# Mutating a helical minibinder against an Allomuricauda response regulatory domain

Our target is a response regulatory domain-containing protein from Allomuricauda: MEPKRVLILEDEPLTCLALKMAFDEIDQNDNGLGFNVEICHTYIDALNTIEAGNKVNLAILDFRLTSESESTGLDFARHLKVAVRHAKIIFLTSIGDKYLHYTIFREINPEGFIIKSELGFPEIVESICKVMAGDTYYSRSVQDFLRKEMAVPKEIEDIDRRLLFLLSRGAGTRELSEELKMSTSGIEWRKRRLARLFGLDGGQTHPLIETARNKGLL

Our starting binder has 90 residues: MKEELRKFYKVLKKFLKIMKDGDEDDESSKKYARLFKELVKIFFRKYKKAKNEKEEKKVIKRYRKRFDDVFDAFKKEEEEEEEEAEEEKK

Structure prediction before any mutation:
């Protein structure tokens, strides 16, 4: 009678096929509500769907689309949280970057977050069922991230996390200054502050990165 | 009933062999084969649970379509990869 409306933002054909089959599998097992599934391969198509006033009960989003330059599933999720705030969100992605995980949870707090390589087809079906039932579903590495995040000192600020991310990518002081909009002395102050929070002697880059990885910040 | 299952099994073995005979270093081919194998396991579980011949036939028909869809997607991706490789040589 009232099928649940599902929006999928994904351009990998295998993932789209698996998701189509997962919803068909749930319909066969549930005797209940069907799903109205719309798959969008681009950010613009997904935007047009929600701007047309269509309701969305569940969104399944890949973080990065191979066919688009800088638009991401995260950008779409930000828009969705404003435009259709009741929609449940599952991220289904290949990306394991811890800084990105932090950003997604801080800004979106999705009901599901799944690293594609960690789940097979039966588990994808289970994740959809659990999220639609009001539970959360996080694959193992995401669960590990969340557990470590609980132990991160509150004194670690958002800008510190971005600093650590850029350092881990090999950014030099000049690049850091430009990206963070911060003087070189400000950057050095933050590095020394992080070293103190980590219990390190001085603000050398390698020990900072190594410790950040051990604490689950990277 | 048993004959129909045997014929279906022959088709499954053929599809899996073709997927494996693709480039073994190709991560895309491995992912399709993995999904195919997972669906085979689910198919046999549902087939065993079927109460009667009518339900058995429904399970076979449903999964025949799913296997065909996976195989067709695999072939389409193989064709696109071949076209891209030929364009790079030009």
């Amino acid at each position: 009678m009232e099928p649940k409306r599902v929006l999928i933002l994904e351009d990998e054909p295998l993932t789209c096929l698996a998701l189509k089959m997962a919803f068909d599998e749930i319909d066969q097992n549930d005797n209940g509500l069907g799903f109205n599934v719309e798959i969008c391969h681009t950010y613009i198509d997904a935007l047009n769907t929600i701007e047309a006033g269509n309701k969305v009960n569940l969104a399944i989003l890949d973080f990065r689309l191979t066919s688009e330059s800088e638009s991401t599933g995260l950008d779409f999720a930000r828009h969705l949280k404003v435009a259709v705030r009741h929609a449940k969100i599952i991220f289904l992605t290949s990306i394991g970057d811890k800084y990105l995980h932090y950003t997604i949870f801080r800004e979106i707090n999705p009901e599901g977050f799944i690293i594609k390589s960690e789940l097979g087809f039966p588990e994808i079906v289970e994740s959809i069922c659990k999220v639609m039932a009001g539970d959360t579903y996080y694959s193992r590495s995401v669960q590990d991230f969340l557990r470590k995040e609980m132990a991160v000192p509150k004194e670690i600020e958002d800008i510190d996390r971005r600093l650590l991310f850029l350092l881990s990518r090999g950014a030099g002081t000049r690049e850091l200054s430009e990206e963070l909009k911060m003087s070189t002395s400000g950057i050095e102050w933050r590095k020394r502050r992080l070293a103190r929070l980590f219990g390190l002697d001085g603000g050398q880059t390698h020990p900072l990165i190594e410790t950040a990885r051990n604490k689950g910040l990277l | 009933m048993k004959e129909e299952l045997r014929k279906f099994y022959k088709v499954l073995k053929k599809f899996l062999k073709i997927m494996k005979d693709g480039d073994e270093d190709d991560e895309s081919s491995k992912k399709y084969a993995r999904l195919f194998k997972e669906l085979v396991k689910i198919f046999f579980r549902k087939y065993k649970k079927a109460k009667n011949e009518k339900e058995e036939k429904k399970v076979i028909k449903r999964y025949r379509k799913r296997f065909d869809d996976v195989f067709d997607a695999f072939k389409k991706e193989e064709e696109e990869e071949e076209e891209e490789a030929e364009e790079e040589k030009k």

The site is mostly helical. The target offers a hydrophobic patch of Leu14, Leu17, Ala18, Met21 and Phe121, bordered by acidic Glu12, Asp24 and Glu25. The binder meets it with its second and third helices.

Every structure and binding change here is computed, and none is measured. Each candidate is compared with its parent, the best design so far.

## K31S and K46I

The binder bearing K31S and K46I is predicted to engage the target far less tightly than the parent. In the parent, Lys31 and Lys46 form salt bridges with the target's Glu12 and Glu25. Neither replacement carries a charge, and no reliable binding geometry emerges.

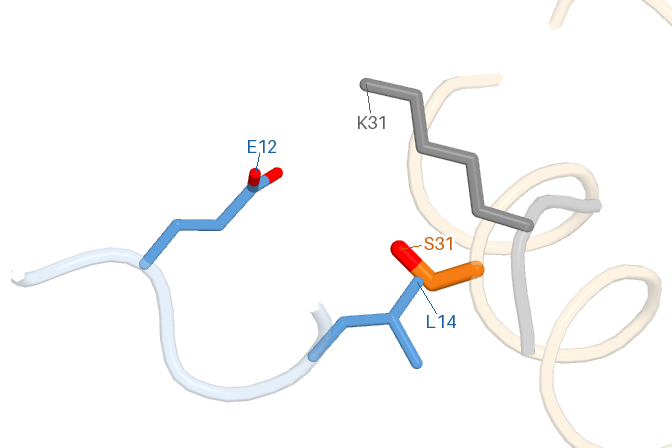
K31S overlaid on the parent's pose near Glu12 and Leu14, with the old side chain gray, the new one orange and target residues blue. Only one of the repeated predictions is pictured each time, with dashes for its possible hydrogen bonds; a bond that most other predictions lack is treated as absent in the text.

## Y32F and R66V

When we apply Y32F and R66V, contact with the target should weaken sharply. The binder's placement becomes uncertain. Tyr32, which rests against the target's Leu14, loses only a hydroxyl, but valine cannot reproduce Arg66's salt bridges to the target's Asp24 and Glu25.

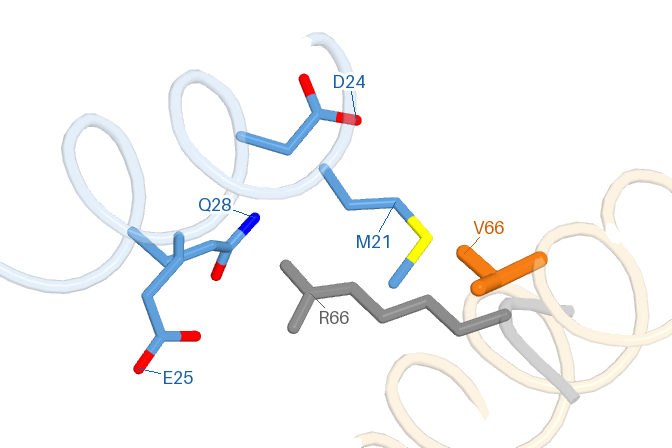
R66V beside the target's Met21, Asp24 and Glu25.

## D69N and V70R

The thing to know about D69N and V70R is that they greatly weaken the predicted interaction. Asp69 only grazes the target's Leu17, while Val70 sits against Leu17 and Met21. A charge on that greasy surface may explain why the model cannot settle on an arrangement.

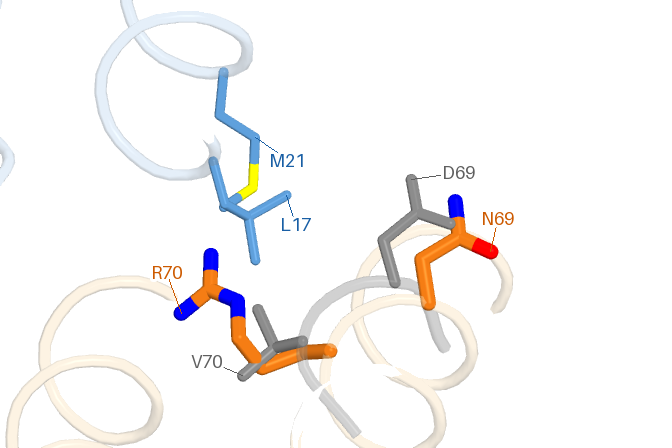
D69N and V70R on the parent's pose, near the target's Leu17 and Met21.

## E38V and R62Q

With E38V and R62Q, predicted binding is much looser. Glu38 hydrogen-bonds to the backbone of the target's Phe121, and Arg62 to its Gln28. Valine's side chain cannot make such a bond, though without a dependable structure we cannot apportion blame.

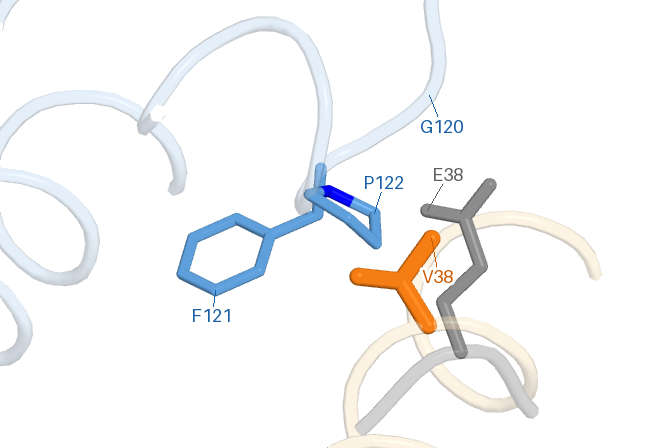
E38V on the parent's pose, by the target's Gly120, Phe121 and Pro122.

## L35K and E38S

Apply L35K and E38S, and the modelled association weakens severely, leaving no trustworthy placement. Leu35 lies against the target's Leu14 and Phe121, where burying a lysine is probably costly. Serine shortens position 38 but can still hydrogen-bond.

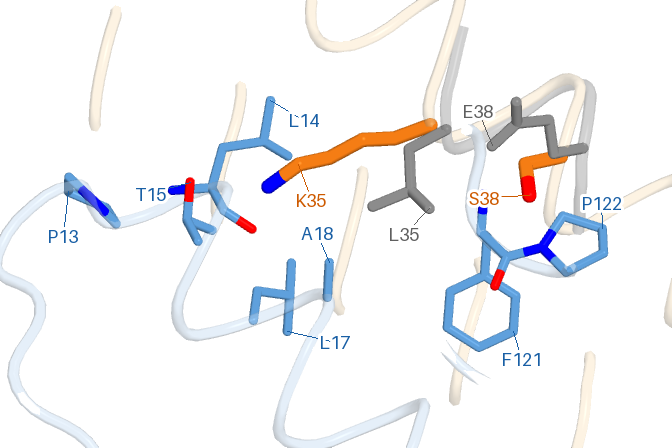
L35K and E38S on the parent's pose, near the target's Leu14, Ala18 and Phe121.

## E38G and R66I

E38G and R66I greatly weaken the predicted interaction. Glycine removes the side chain facing the target's Gly120 and Phe121, and isoleucine offers nothing polar to its Asp24 and Glu25. Where this binder would sit is unclear.

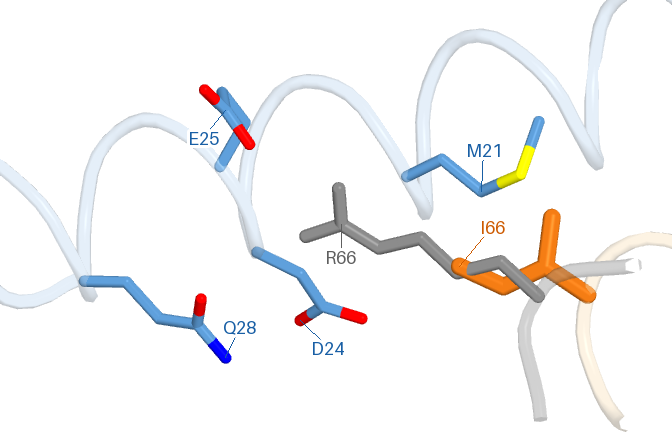
R66I near the target's Met21, Asp24 and Glu25.

## R66K and D69Y

The binder bearing R66K and D69Y is expected to hold far less tightly, and it docks ambiguously. Lysine keeps the charge but lacks arginine's broad hydrogen-bonding head, while tyrosine adds bulk near the target's Leu17. Either could be responsible.

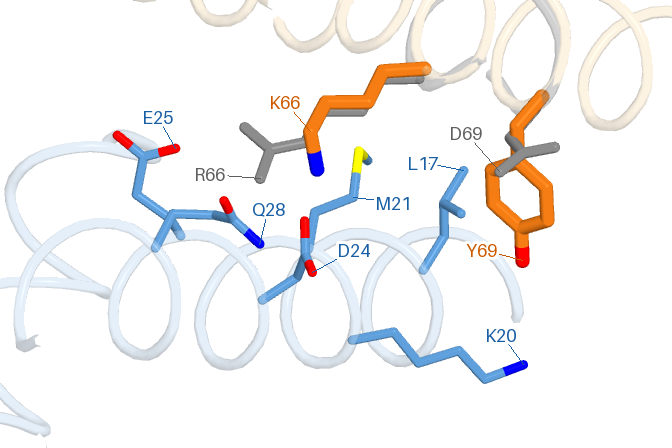
R66K and D69Y on the parent's pose, near the target's Leu17, Met21, Asp24 and Glu25.

## G22N and R66Y

With G22N and R66Y, contact with the target should strengthen. Tyr66 trades arginine's salt bridges for hydrogen bonds to the target's Asp24 and Glu25, and lies against both as well as Met21. A ring with a polar tip plausibly suits this boundary between greasy and acidic surface. Position 22, in the binder's first helix, stays off the interface, though its contribution is not isolated. We carry both mutations forward.

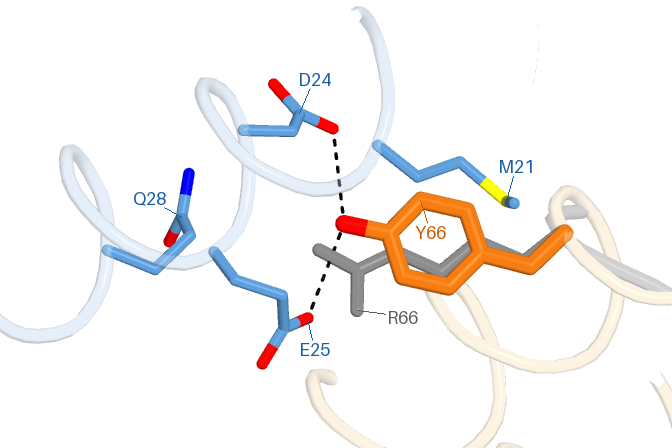
R66Y beside the target's Met21, Asp24 and Glu25.

## K31R and E38R

The thing about K31R and E38R is that they sharply weaken predicted binding. Arg31 keeps the charge that pairs with the target's Glu12, while Arg38 reverses the charge beside its Gly120 and Phe121. No credible complex emerges to show which matters.

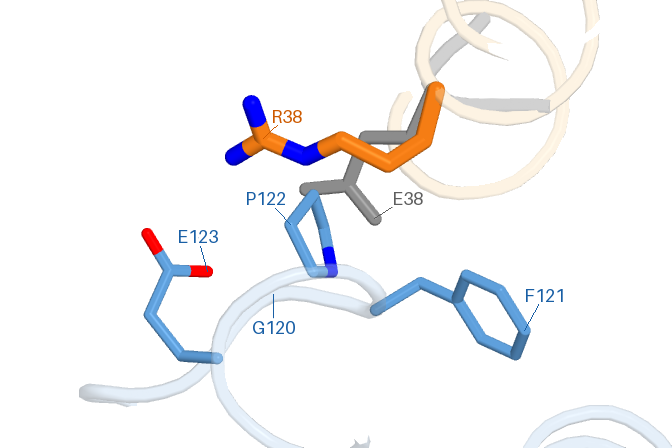
E38R on the parent's pose, near the target's Gly120, Phe121 and Glu123.

## L35F and I42Y

The binder bearing L35F and I42Y is predicted to engage more tightly than the parent. Phe35 keeps leucine's contacts with the target's Met21 and Phe121 and adds Leu14 and Ala18. Tyr42 still covers the target's Phe121 and Pro122 and now reaches Glu25. Fuller packing seems to outweigh losing the Lys46 salt bridge and Val70's contact with the target's Leu17. This becomes the parent.

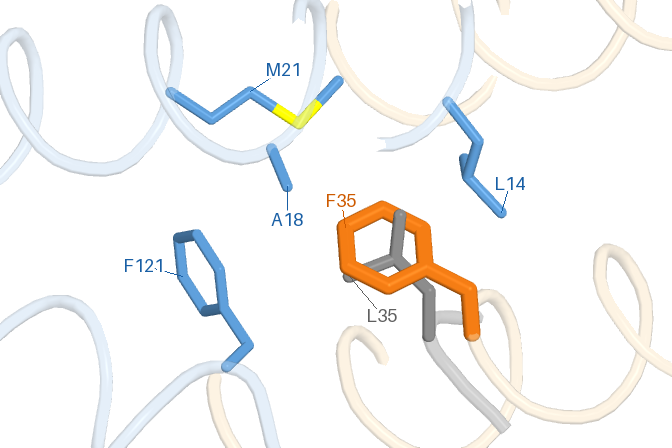
L35F among the target's Leu14, Ala18, Met21 and Phe121.

## K65R and E77D

When we apply K65R and E77D, contact should weaken markedly. Neither third-helix position touches the target steadily, before or after. Yet the binder shifts, parting Lys31 from the target's Glu12 and Leu14, and Phe35 from its Met21. The contacts do not explain why such conservative mutations move it.

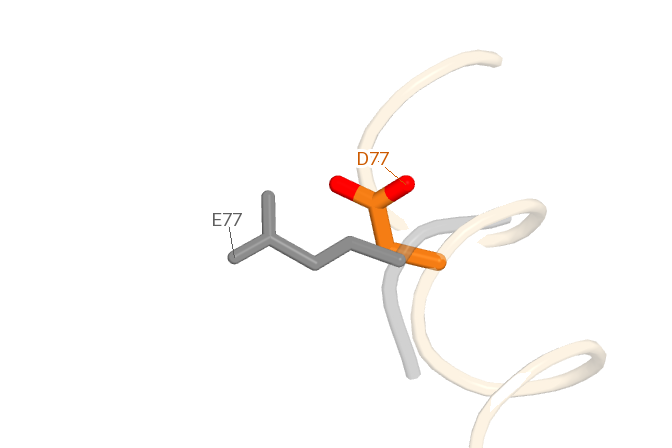
E77D with the parent laid onto the new pose, and no target residue close enough to draw.

## K31R and K46R

K31R and K46R weaken the predicted interaction. Arg46 gains a salt bridge to the target's Glu25, but Arg31 leaves Glu12 for the backbone of the target's Ser117. The binder moves, costing Arg62 its bridge to Glu25 and Phe35 its contact with Met21. Preserving charge need not preserve partners.

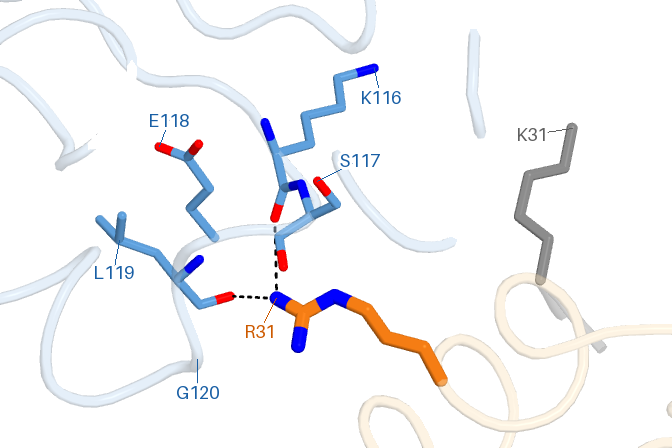
K31R near the target's Ser117 and Gly120, with the parent laid onto the new pose.

## Y63G and Y66M

The binder bearing Y63G and Y66M is expected to grip less tightly. Gly63 gives up tyrosine's hold on the target's Glu25. Met66 touches the target's Met21, Glu25 and Phe121 but loses the hydrogen bonds to Asp24 and Glu25. New links from Tyr42 and Lys46 to Glu25 apparently do not compensate.

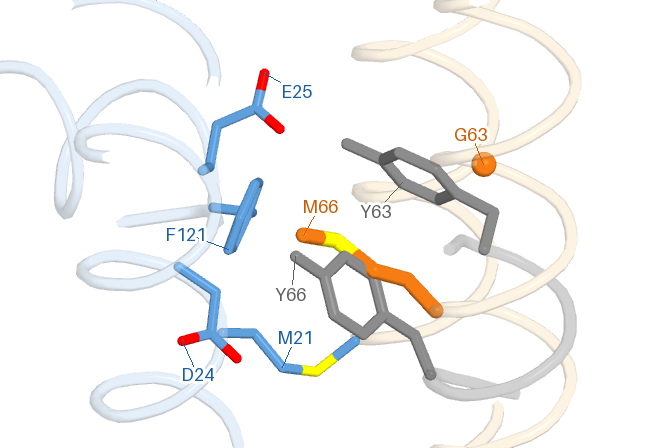
Y63G and Y66M near the target's Met21, Asp24, Glu25 and Phe121.

## E38S and Y63H

Apply E38S and Y63H, and predicted binding should stay about the same. Ser38 preserves glutamate's contact with the target's Gly120 and its bond to the Phe121 backbone. His63 only brushes the target's Glu25, but Tyr42 gains a hydrogen bond there, perhaps offsetting the loss. We keep the parent.

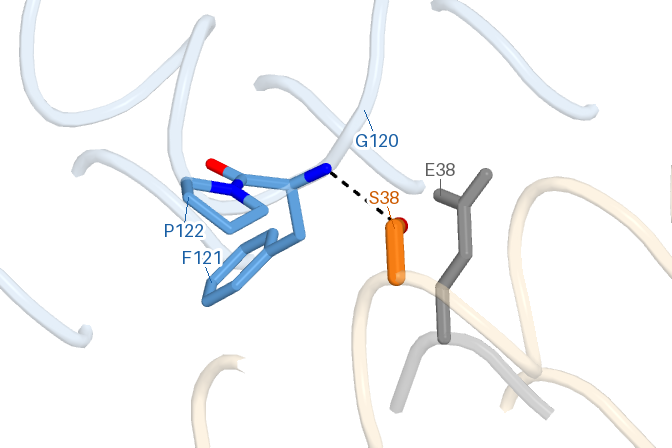
E38S beside the target's Gly120, Phe121 and Pro122.

## E38Y and A73I

What E38Y and A73I do is weaken the modelled interaction. Ile73 adds packing against the target's Pro13 and Leu17. Tyr38 lies on the target's Phe121 and Pro122 but loses the backbone hydrogen bond, while Phe35 and Leu39 both leave Phe121. The extra bulk may displace more useful contacts.

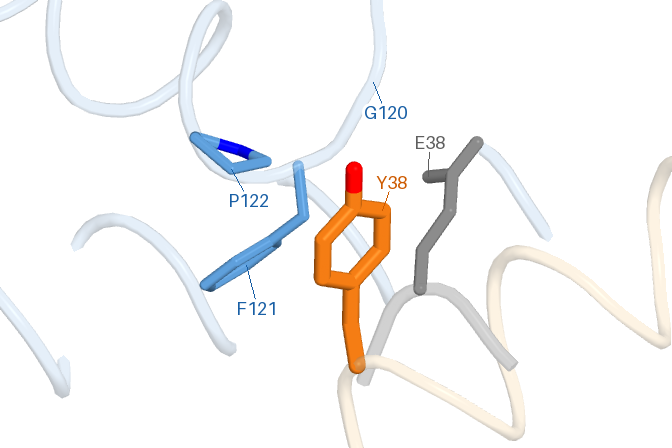
E38Y beside the target's Gly120, Phe121 and Pro122.

## L39V and R62K

With L39V and R62K, the binder is predicted to engage far less tightly. Val39 still touches the target's Met21 but no longer Phe121. Lys62 stays against its Gln28 but drops the salt bridge to Glu25, and Tyr66 lets go of Glu25 too. Reach may matter at both positions.

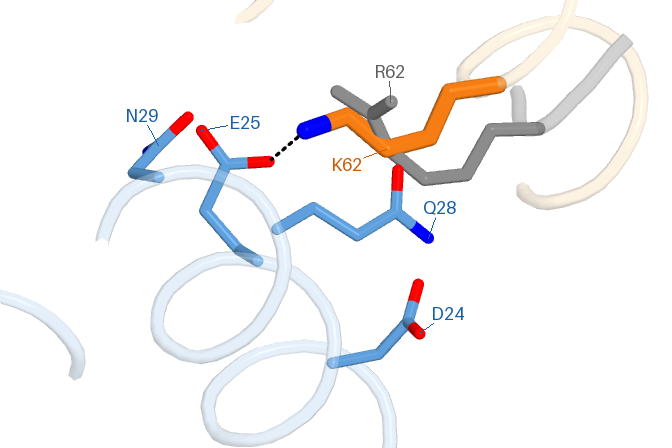
R62K near the target's Glu25 and Gln28.

## E38S and K90Q

When we apply E38S and K90Q, contact should strengthen. Ser38 again keeps glutamate's contacts, and terminal Gln90 stays clear of the target. Lys46 regains its bridge to the target's Glu25, Tyr66 switches to that residue's backbone, and Asp69 settles against the target's Leu17. These adjustments may help, but neither mutation can be credited alone. We keep both.

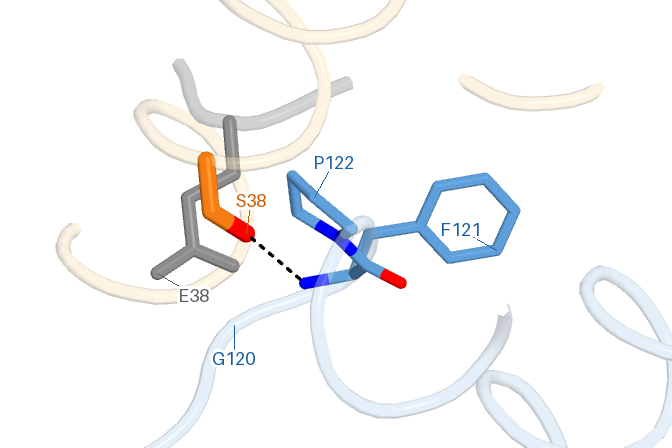
E38S near the target's Gly120, Phe121 and Pro122.

## Y63F and Y66F

The thing to know about Y63F and Y66F is that they weaken predicted binding. Only the hydroxyls go. Phe63 loses steady contact, and Phe66 rests on the target's Met21 and Phe121 without bonding to Asp24 or Glu25. Although Tyr42 picks up a bond to Glu25, the rings alone appear insufficient.

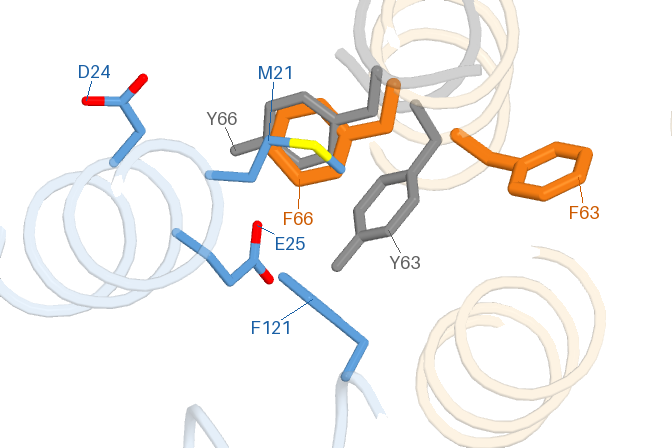
Y63F and Y66F near the target's Met21, Asp24, Glu25 and Phe121.

## The resulting design and its interface

The best design carries G22N, L35F, E38S, I42Y, R66Y and K90Q: MKEELRKFYKVLKKFLKIMKDNDEDDESSKKYARFFKSLVKYFFRKYKKAKNEKEEKKVIKRYRKYFDDVFDAFKKEEEEEEEEAEEEKQ

Its interface is modelled with confidence, and it is predicted to bind far better than the starting design.

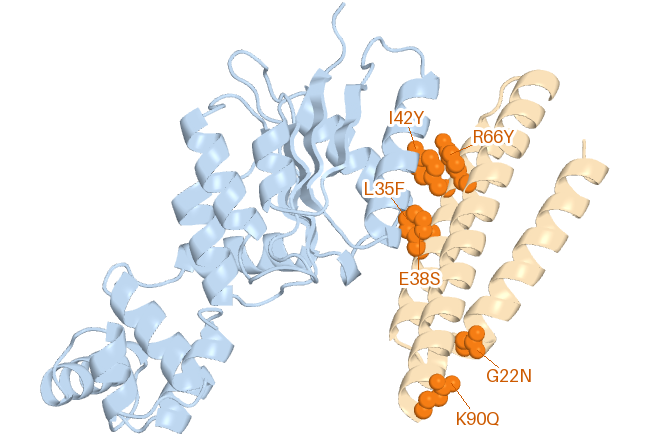
The final complex, with the target pale blue, the binder pale orange and side chains that differ from the start as orange spheres.

So what does this target want? Since the mutations come in pairs, individual preferences are inferences. Over its hydrophobic patch, the predictions favor generous packing from the binder's Phe35, Leu39, Tyr42 and Val70, with Tyr32 against the target's Leu14. At binder position 38, they favor serine or glutamate, which bond to the target's Phe121 backbone.

Along the acidic rim, they favor polar-tipped rings at binder positions 63 and 66, particularly Tyr66, though His63 is tolerated alongside Ser38. The binder's Lys31 pairs with the target's Glu12, and its Lys46 and Arg62 with Glu25.

The predictions discourage charges at binder positions 35 and 70, a shorter side chain at 39, large ones at 38, and purely nonpolar ones at 66. They also caution against treating lysine and arginine as interchangeable, even away from the interface.